User: The target is a phage tail assembly chaperone from Pseudoxanthomonas.

Target sequence: MRISDLHPGDRFKADVTIPLIGASPTTRTLTFRYRDKPALKLFVEKMEQLDDLQMVQEVVLGWDLEDEFTPENIRTFLDHVPEAALCILRTYMRESGLKVPANI

Starting binder: PSEIFDAYEAAQDDDADLDELYEAIKKLLARIEERRRKNGRPNSASVDVLIELLSRLLEYVEEKRRRRQ

The predicted pose of the binder on its target:
């Protein structure tokens, strides 16, 4: 087993559960950009400057929706699904390893 | 600067000065919240998640400080 066998490559999939107004939550499978620790550090540095569309384009490479994954469709999705951007980013940060440690 | 990531890593270091780290995280939070207020700002998901992360980290560091006393 080599070190290169221990990381997910340039992307990974994770499920995102998104609350919907007036309906049960929906769970979608998104394809996320893998960032190693140096790249994640740089991403966190620029996060404060990103609007929601920019953030999704930075961290998501694809989705399991029938709509094509395009900037226009991403904007429509974020406009129509409250909290989508927040749920997406929380999942990305957690799956990328930015977790608050448990008390010792 | 990646001060946030540095604070996150320092909180997991058993040798970190917890008083200094607590104050550093408080200052980061205050700076981000002030910048948000001044800009009349979008409540972007990115800013909300940064505030969440720093708030949880501050709570973790505070609990760690208390347990050492």
């Amino acid at each position: 087993m080599r070190i290169s066998d221990l990381h997910p490559g340039d992307r990974f999939k994770a499920d995102v559960t998104i609350p919907l107004i007036g309906a049960s939550p929906t769970t979608r499978t998104l394809t996320f950009r893998y960032r190693d620790k140096p790249a994640l550090k740089l991403f966190v540095e620029k996060m404060e400057q990103l609007d929601d569309l920019q953030m999704v384009q930075e961290v998501v490479l694809g989705w399991d929706l029938e709509d094509e994954f395009t900037p226009e469709n991403i904007r429509t999705f974020l406009d129509h699904v409250p909290e989508a951007a927040l749920c997406i980013l929380r999942t990305y940060m957690r799956e990328s390893g930015l977790k608050v440690p448990a008390n010792i | 600067p990646s001060e946030i990531f540095d604070a996150y890593e320092a909180a997991q270091d058993d040798d970190a000065d917890l008083d200094e780290l607590y104050e550093a995280i408080k200052k980061l939070l205050a700076r981000i919240e002030e910048r948000r207020r001044k800009n009349g700002r979008p409540n972007s998901a990115s800013v909300d998640v940064l505030i969440e992360l720093l708030s949880r980290l501050l709570e973790y560091v505070e609990e760690k400080r208390r347990r050492r006393q």

Every structure and binding outcome here is computed rather than measured. What does the binder edit pair D6->Q/L50->H do?

Expert: Predicted binding is greatly reduced. Q6 loses D6's salt bridge to target K41. H50 still lies against target M47 and E48, but its polar ring may fit less well than leucine. Either edit could be responsible.

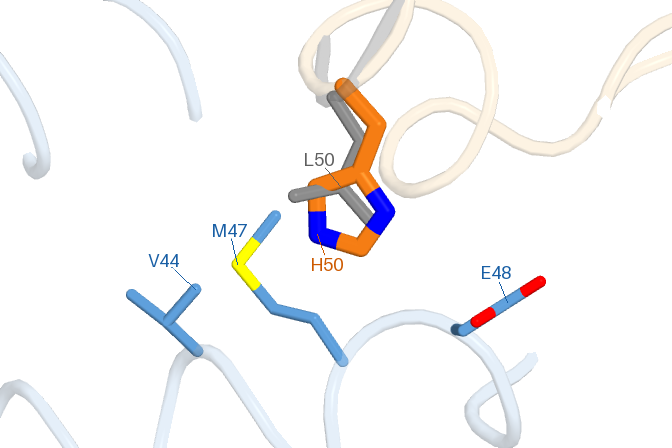
L50->H near target V44, M47 and E48, with the old side chain gray, the new one orange and target residues blue. Dashes in these pictures mark polar contacts in a single prediction; the text counts only contacts that most of the models share.

User: What about S46->Y/V49->W?

Expert: Predicted binding is essentially unchanged, so the starting design remains the baseline. Y46 keeps target M47 and adds E48, while W49 keeps target L89 and M93 and adds V44 and L98. Lost contacts at binder I4 and I32 may offset these gains.

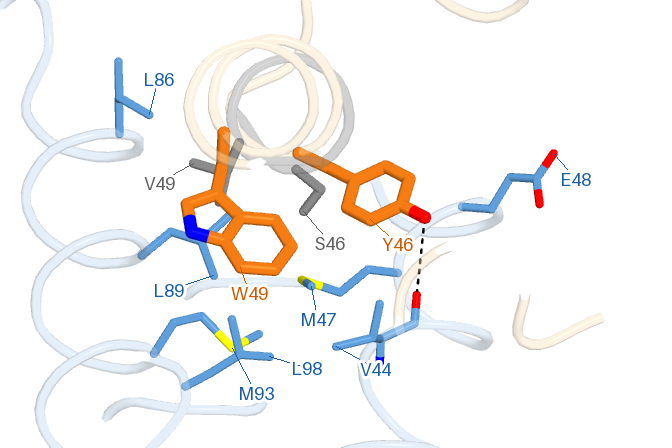
V49->W and S46->Y among target V44, M47, E48, L89, M93 and L98.

User: And F5->Y/V49->E?

Expert: This design scores far below the baseline, and the binder docks differently. Position 49 trades hydrophobic target L89 and M93 for a salt bridge with R90, and position 5 leaves its site around target K37, K41 and L98. A charge facing a nonpolar patch plausibly drives the shift.

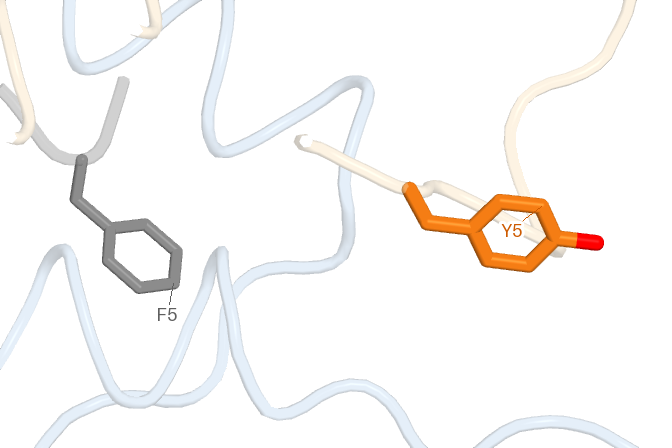
F5->Y, with the old binder laid onto the new pose.

User: How does Y8->I/L50->W fare?

Expert: It is predicted to weaken binding. I8 still touches target L98 but cannot make tyrosine's hydrogen bonds to the backbone of target G97 and K99. W50 adds target V44 while binder I4 and I32 lose contacts, which may reflect crowding.

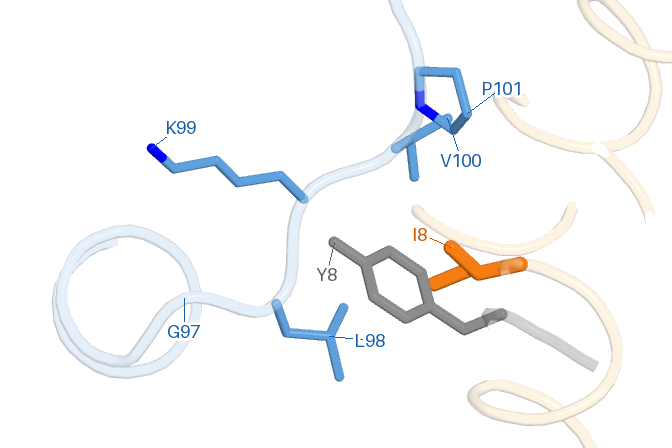
Y8->I beside target G97, L98 and K99.

User: What happens with F5->Y/R65->I?

Expert: Predicted binding is improved, and this becomes the baseline. Y5 keeps phenylalanine's contacts with target K37, K41, V44 and L98, though not L40. Binder position 65 has no lasting target contact before or after, so the contacts do not explain the gain. Y5's acceptance here suggests that E49 is behind the earlier change of pose.

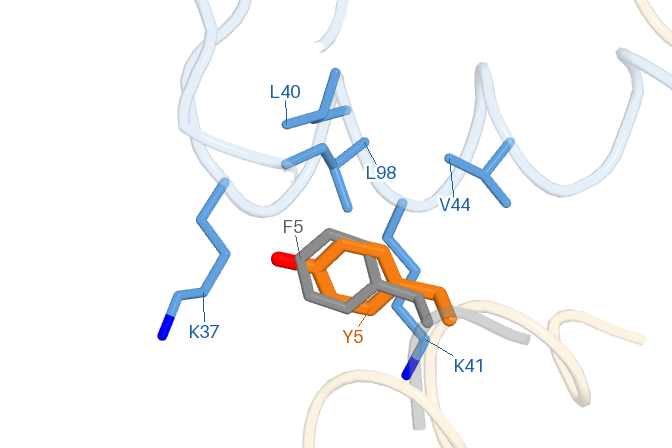
F5->Y among target K37, L40, K41, V44 and L98.

User: From there, what does Y5->R/R35->H do?

Expert: It is predicted to destabilize the complex severely. R5 forms a salt bridge with target E45 but gives up K37, V44 and L98. H35 only grazes target E48, losing arginine's salt bridge. One new charge pair apparently cannot repay these losses.

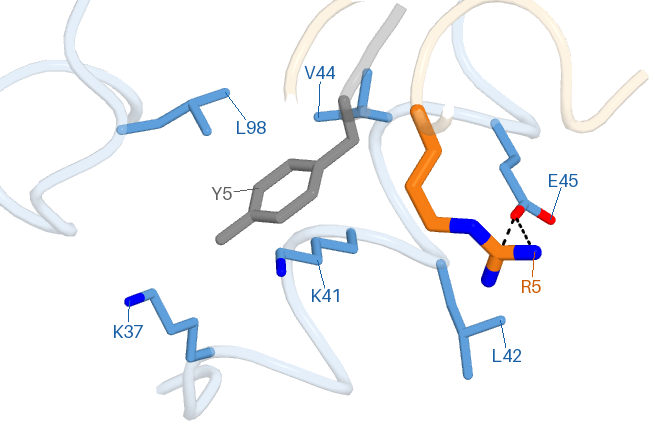
Y5->R near target K37, K41, V44, E45 and L98.

User: How about E9->Q/V47->K?

Expert: It scores about level with the baseline, which stays. Q9 loses the salt bridge to target K37, while position 47 goes from resting against target E48 to hydrogen bonding with its backbone. The effects may cancel, or both may be small.

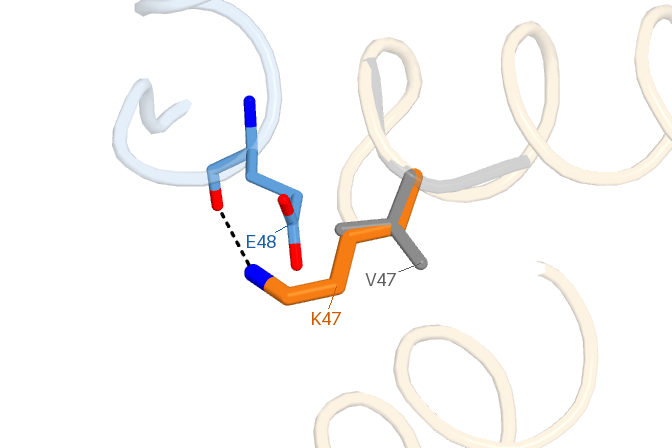
V47->K beside target E48.

User: And S46->M/E52->D?

Expert: This pair is computed to be strongly unfavorable. M46 reaches beyond target M47 to F43, L50, M55 and L89, but binder D52, a carbon shorter than glutamate, loses the salt bridge to target R90. More contacts need not mean a better fit.

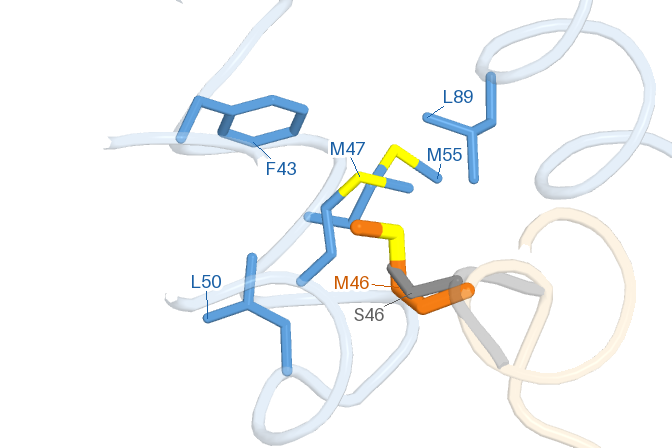
S46->M among target F43, M47, L50, M55 and L89.

User: What comes of I32->V/L53->P?

Expert: It scores far below the baseline. Beforehand, I32 rests against target E48 and L53 grazes target V100. Afterward, the binder cannot be placed reliably, so its contacts are unknown. Proline lacks a backbone amide hydrogen and probably disrupts the binder's third helix.

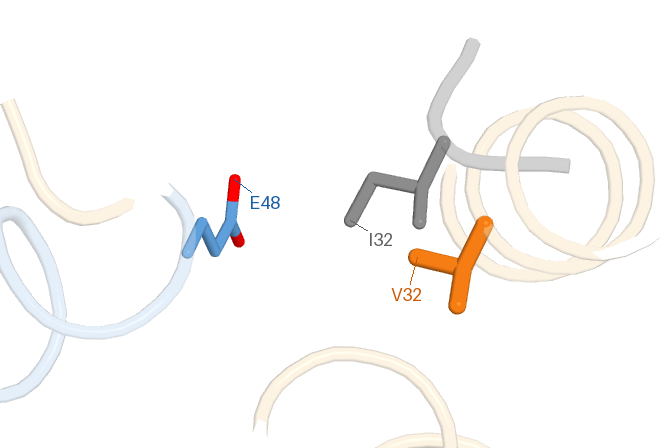
I32->V with target E48.

User: What about Y8->I/S46->A?

Expert: Predicted binding is about the same, and neither edit is kept. I8 again loses the hydrogen bonds to target G97 and K99, while A46 retains serine's contact with target M47. This hints that W50 is the costlier half of Y8->I/L50->W, although the baseline differs.

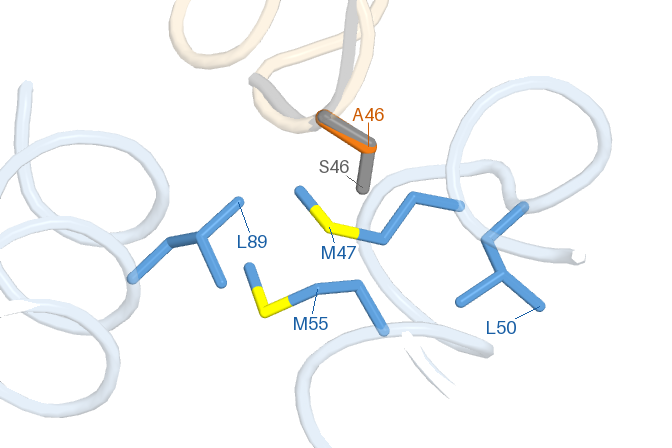
S46->A near target M47, L50, M55 and L89.

User: How does S46->F/D48->G do?

Expert: It is predicted to weaken binding sharply. F46 spreads from target M47 to V44, E48 and L89, while binder I4, Y5 and Y8 lose contacts. Binder position 48 only brushes target L86 either way. The ring may displace the first helix, or glycine may loosen the third.

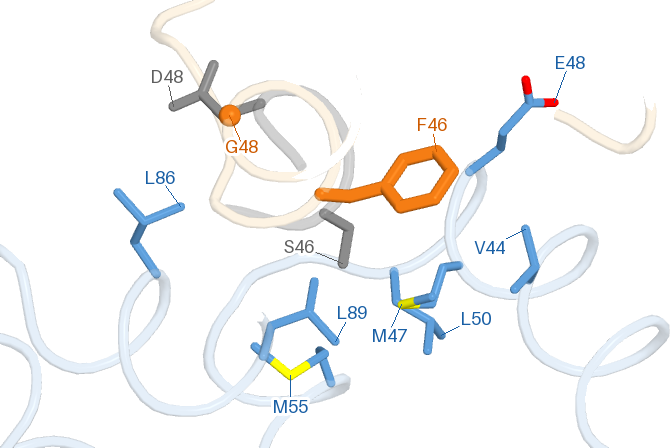
S46->F and D48->G near target V44, M47, E48, L86 and L89.

User: And A24->Q/V49->Y?

Expert: This design scores above the baseline and replaces it. Y49 keeps valine's contacts with target M47, L89 and M93 and adds R90, while binder D48 and L53 settle against target L86 and L98, respectively. Position 24 makes no lasting contact in either form, so fuller packing by Y49 is the likelier cause, though it is not isolated.

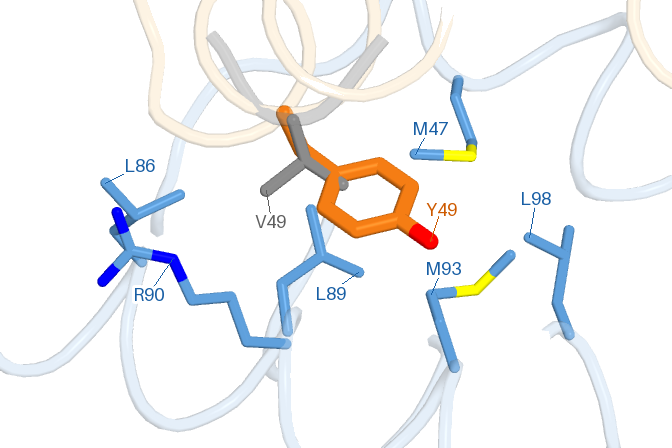
V49->Y among target M47, L89, R90 and M93.

User: What does Y8->I/Y60->H do?

Expert: It is computed to be roughly neutral, so the baseline stands. I8 keeps target L98 without the backbone hydrogen bonds, and H60 lies against target P101 as tyrosine does. A smaller ring may suffice there.

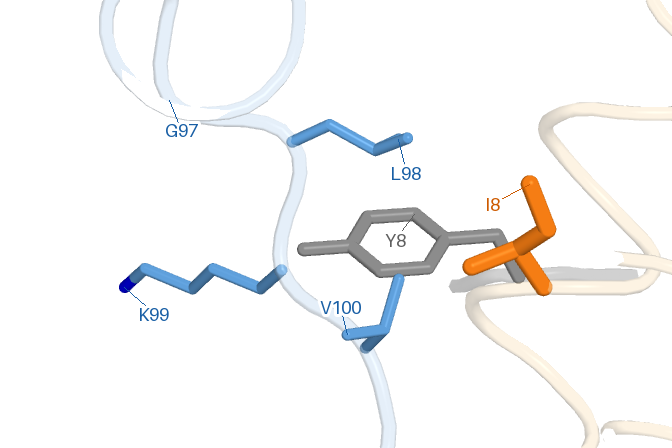
Y8->I beside target G97, L98, K99 and V100.

User: And E3->S/Y8->I?

Expert: Predicted binding is effectively unchanged, and the edits are dropped. Unlike E3, S3 touches target E45. I8 trades the hydrogen bonds for contact with target L98 and V100, while binder Q12 bonds to the backbone of target K99, perhaps compensating.

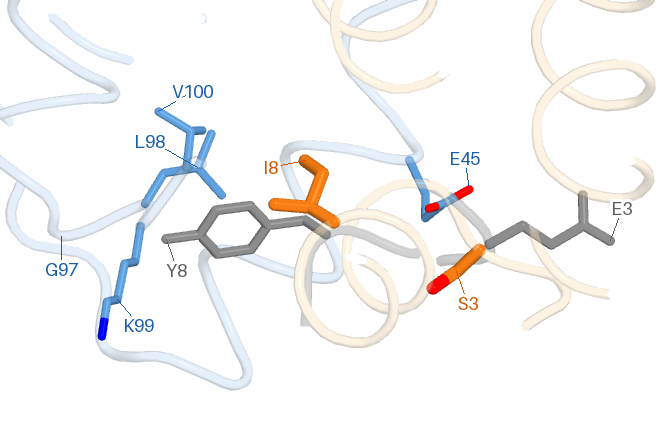
Y8->I and E3->S with target E45, L98, K99 and V100.

User: What happens with S44->P/V47->H?

Expert: The pair is predicted to strengthen binding and joins the baseline. P44 gives up serine's hydrogen bond to the backbone of target L50, but binder S46 gains one there. H47 lies against target E48, which valine only grazes, and bonds to its backbone. Binder R31 also gains a salt bridge to target E48. Proline may stiffen the loop, but either edit could account for the gain.

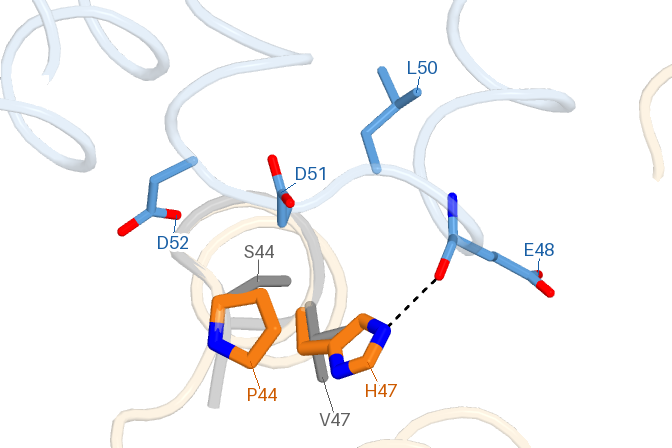
S44->P and V47->H near target E48, L50, D51 and D52.

User: How about E3->Y/S46->Y?

Expert: Predicted binding is greatly reduced. Position 3 holds no lasting contact either way. Y46 touches target M47 and E48 but loses serine's hydrogen bonds to the backbone of target M47 and L50, and binder I4, Y5 and D6 lose contacts. Y46 is tolerated earlier alongside W49, so any cost seems to depend on its surroundings.

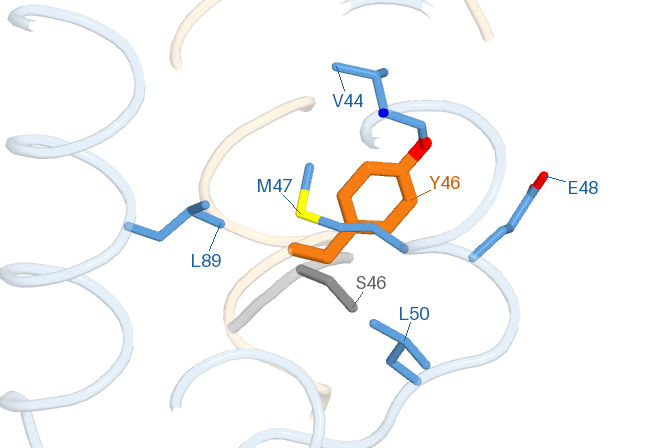
S46->Y among target V44, M47, E48, L50 and L89.

User: Which design is best overall, and what does this target want?

Expert: The best carries F5->Y/A24->Q/S44->P/V47->H/V49->Y/R65->I. It scores far above the start, with a confidently predicted interface.

Its sequence: PSEIYDAYEAAQDDDADLDELYEQIKKLLARIEERRRKNGRPNPASHDYLIELLSRLLEYVEEKIRRRQ

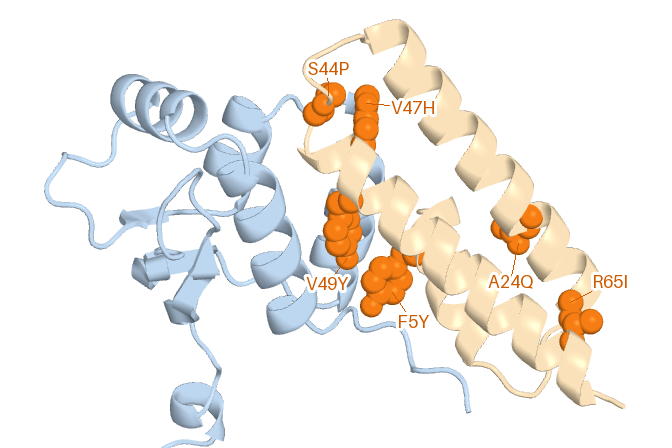
The final complex, with the target pale blue, the binder pale orange and side chains that differ from the start as orange spheres.

The predictions favor an aromatic residue at binder position 5, against target K37, L40, K41 and L98, and tyrosine at 49, against target M47, L89, R90 and M93, supported by binder leucines at 50 and 53. Complementary charges surround this packing: binder D6 and E9 meet target K41, E9 also meets target K37, R31 and R35 meet target E48, and E52 meets target R90. Binder P44 and H47 are favored together, with a small serine at 46 bonding to the target backbone. Binder positions 8, 9 and 60 appear more forgiving.

Because the edits come in pairs, the warnings are inferences. The predictions argue against a charge at binder position 5 or 49, histidine or tryptophan at 50, proline or glycine within the third helix, and losing the salt bridges at 6, 35 or 52. Bulky residues at 46 usually accompany much weaker predicted binding, even when they touch more of the target.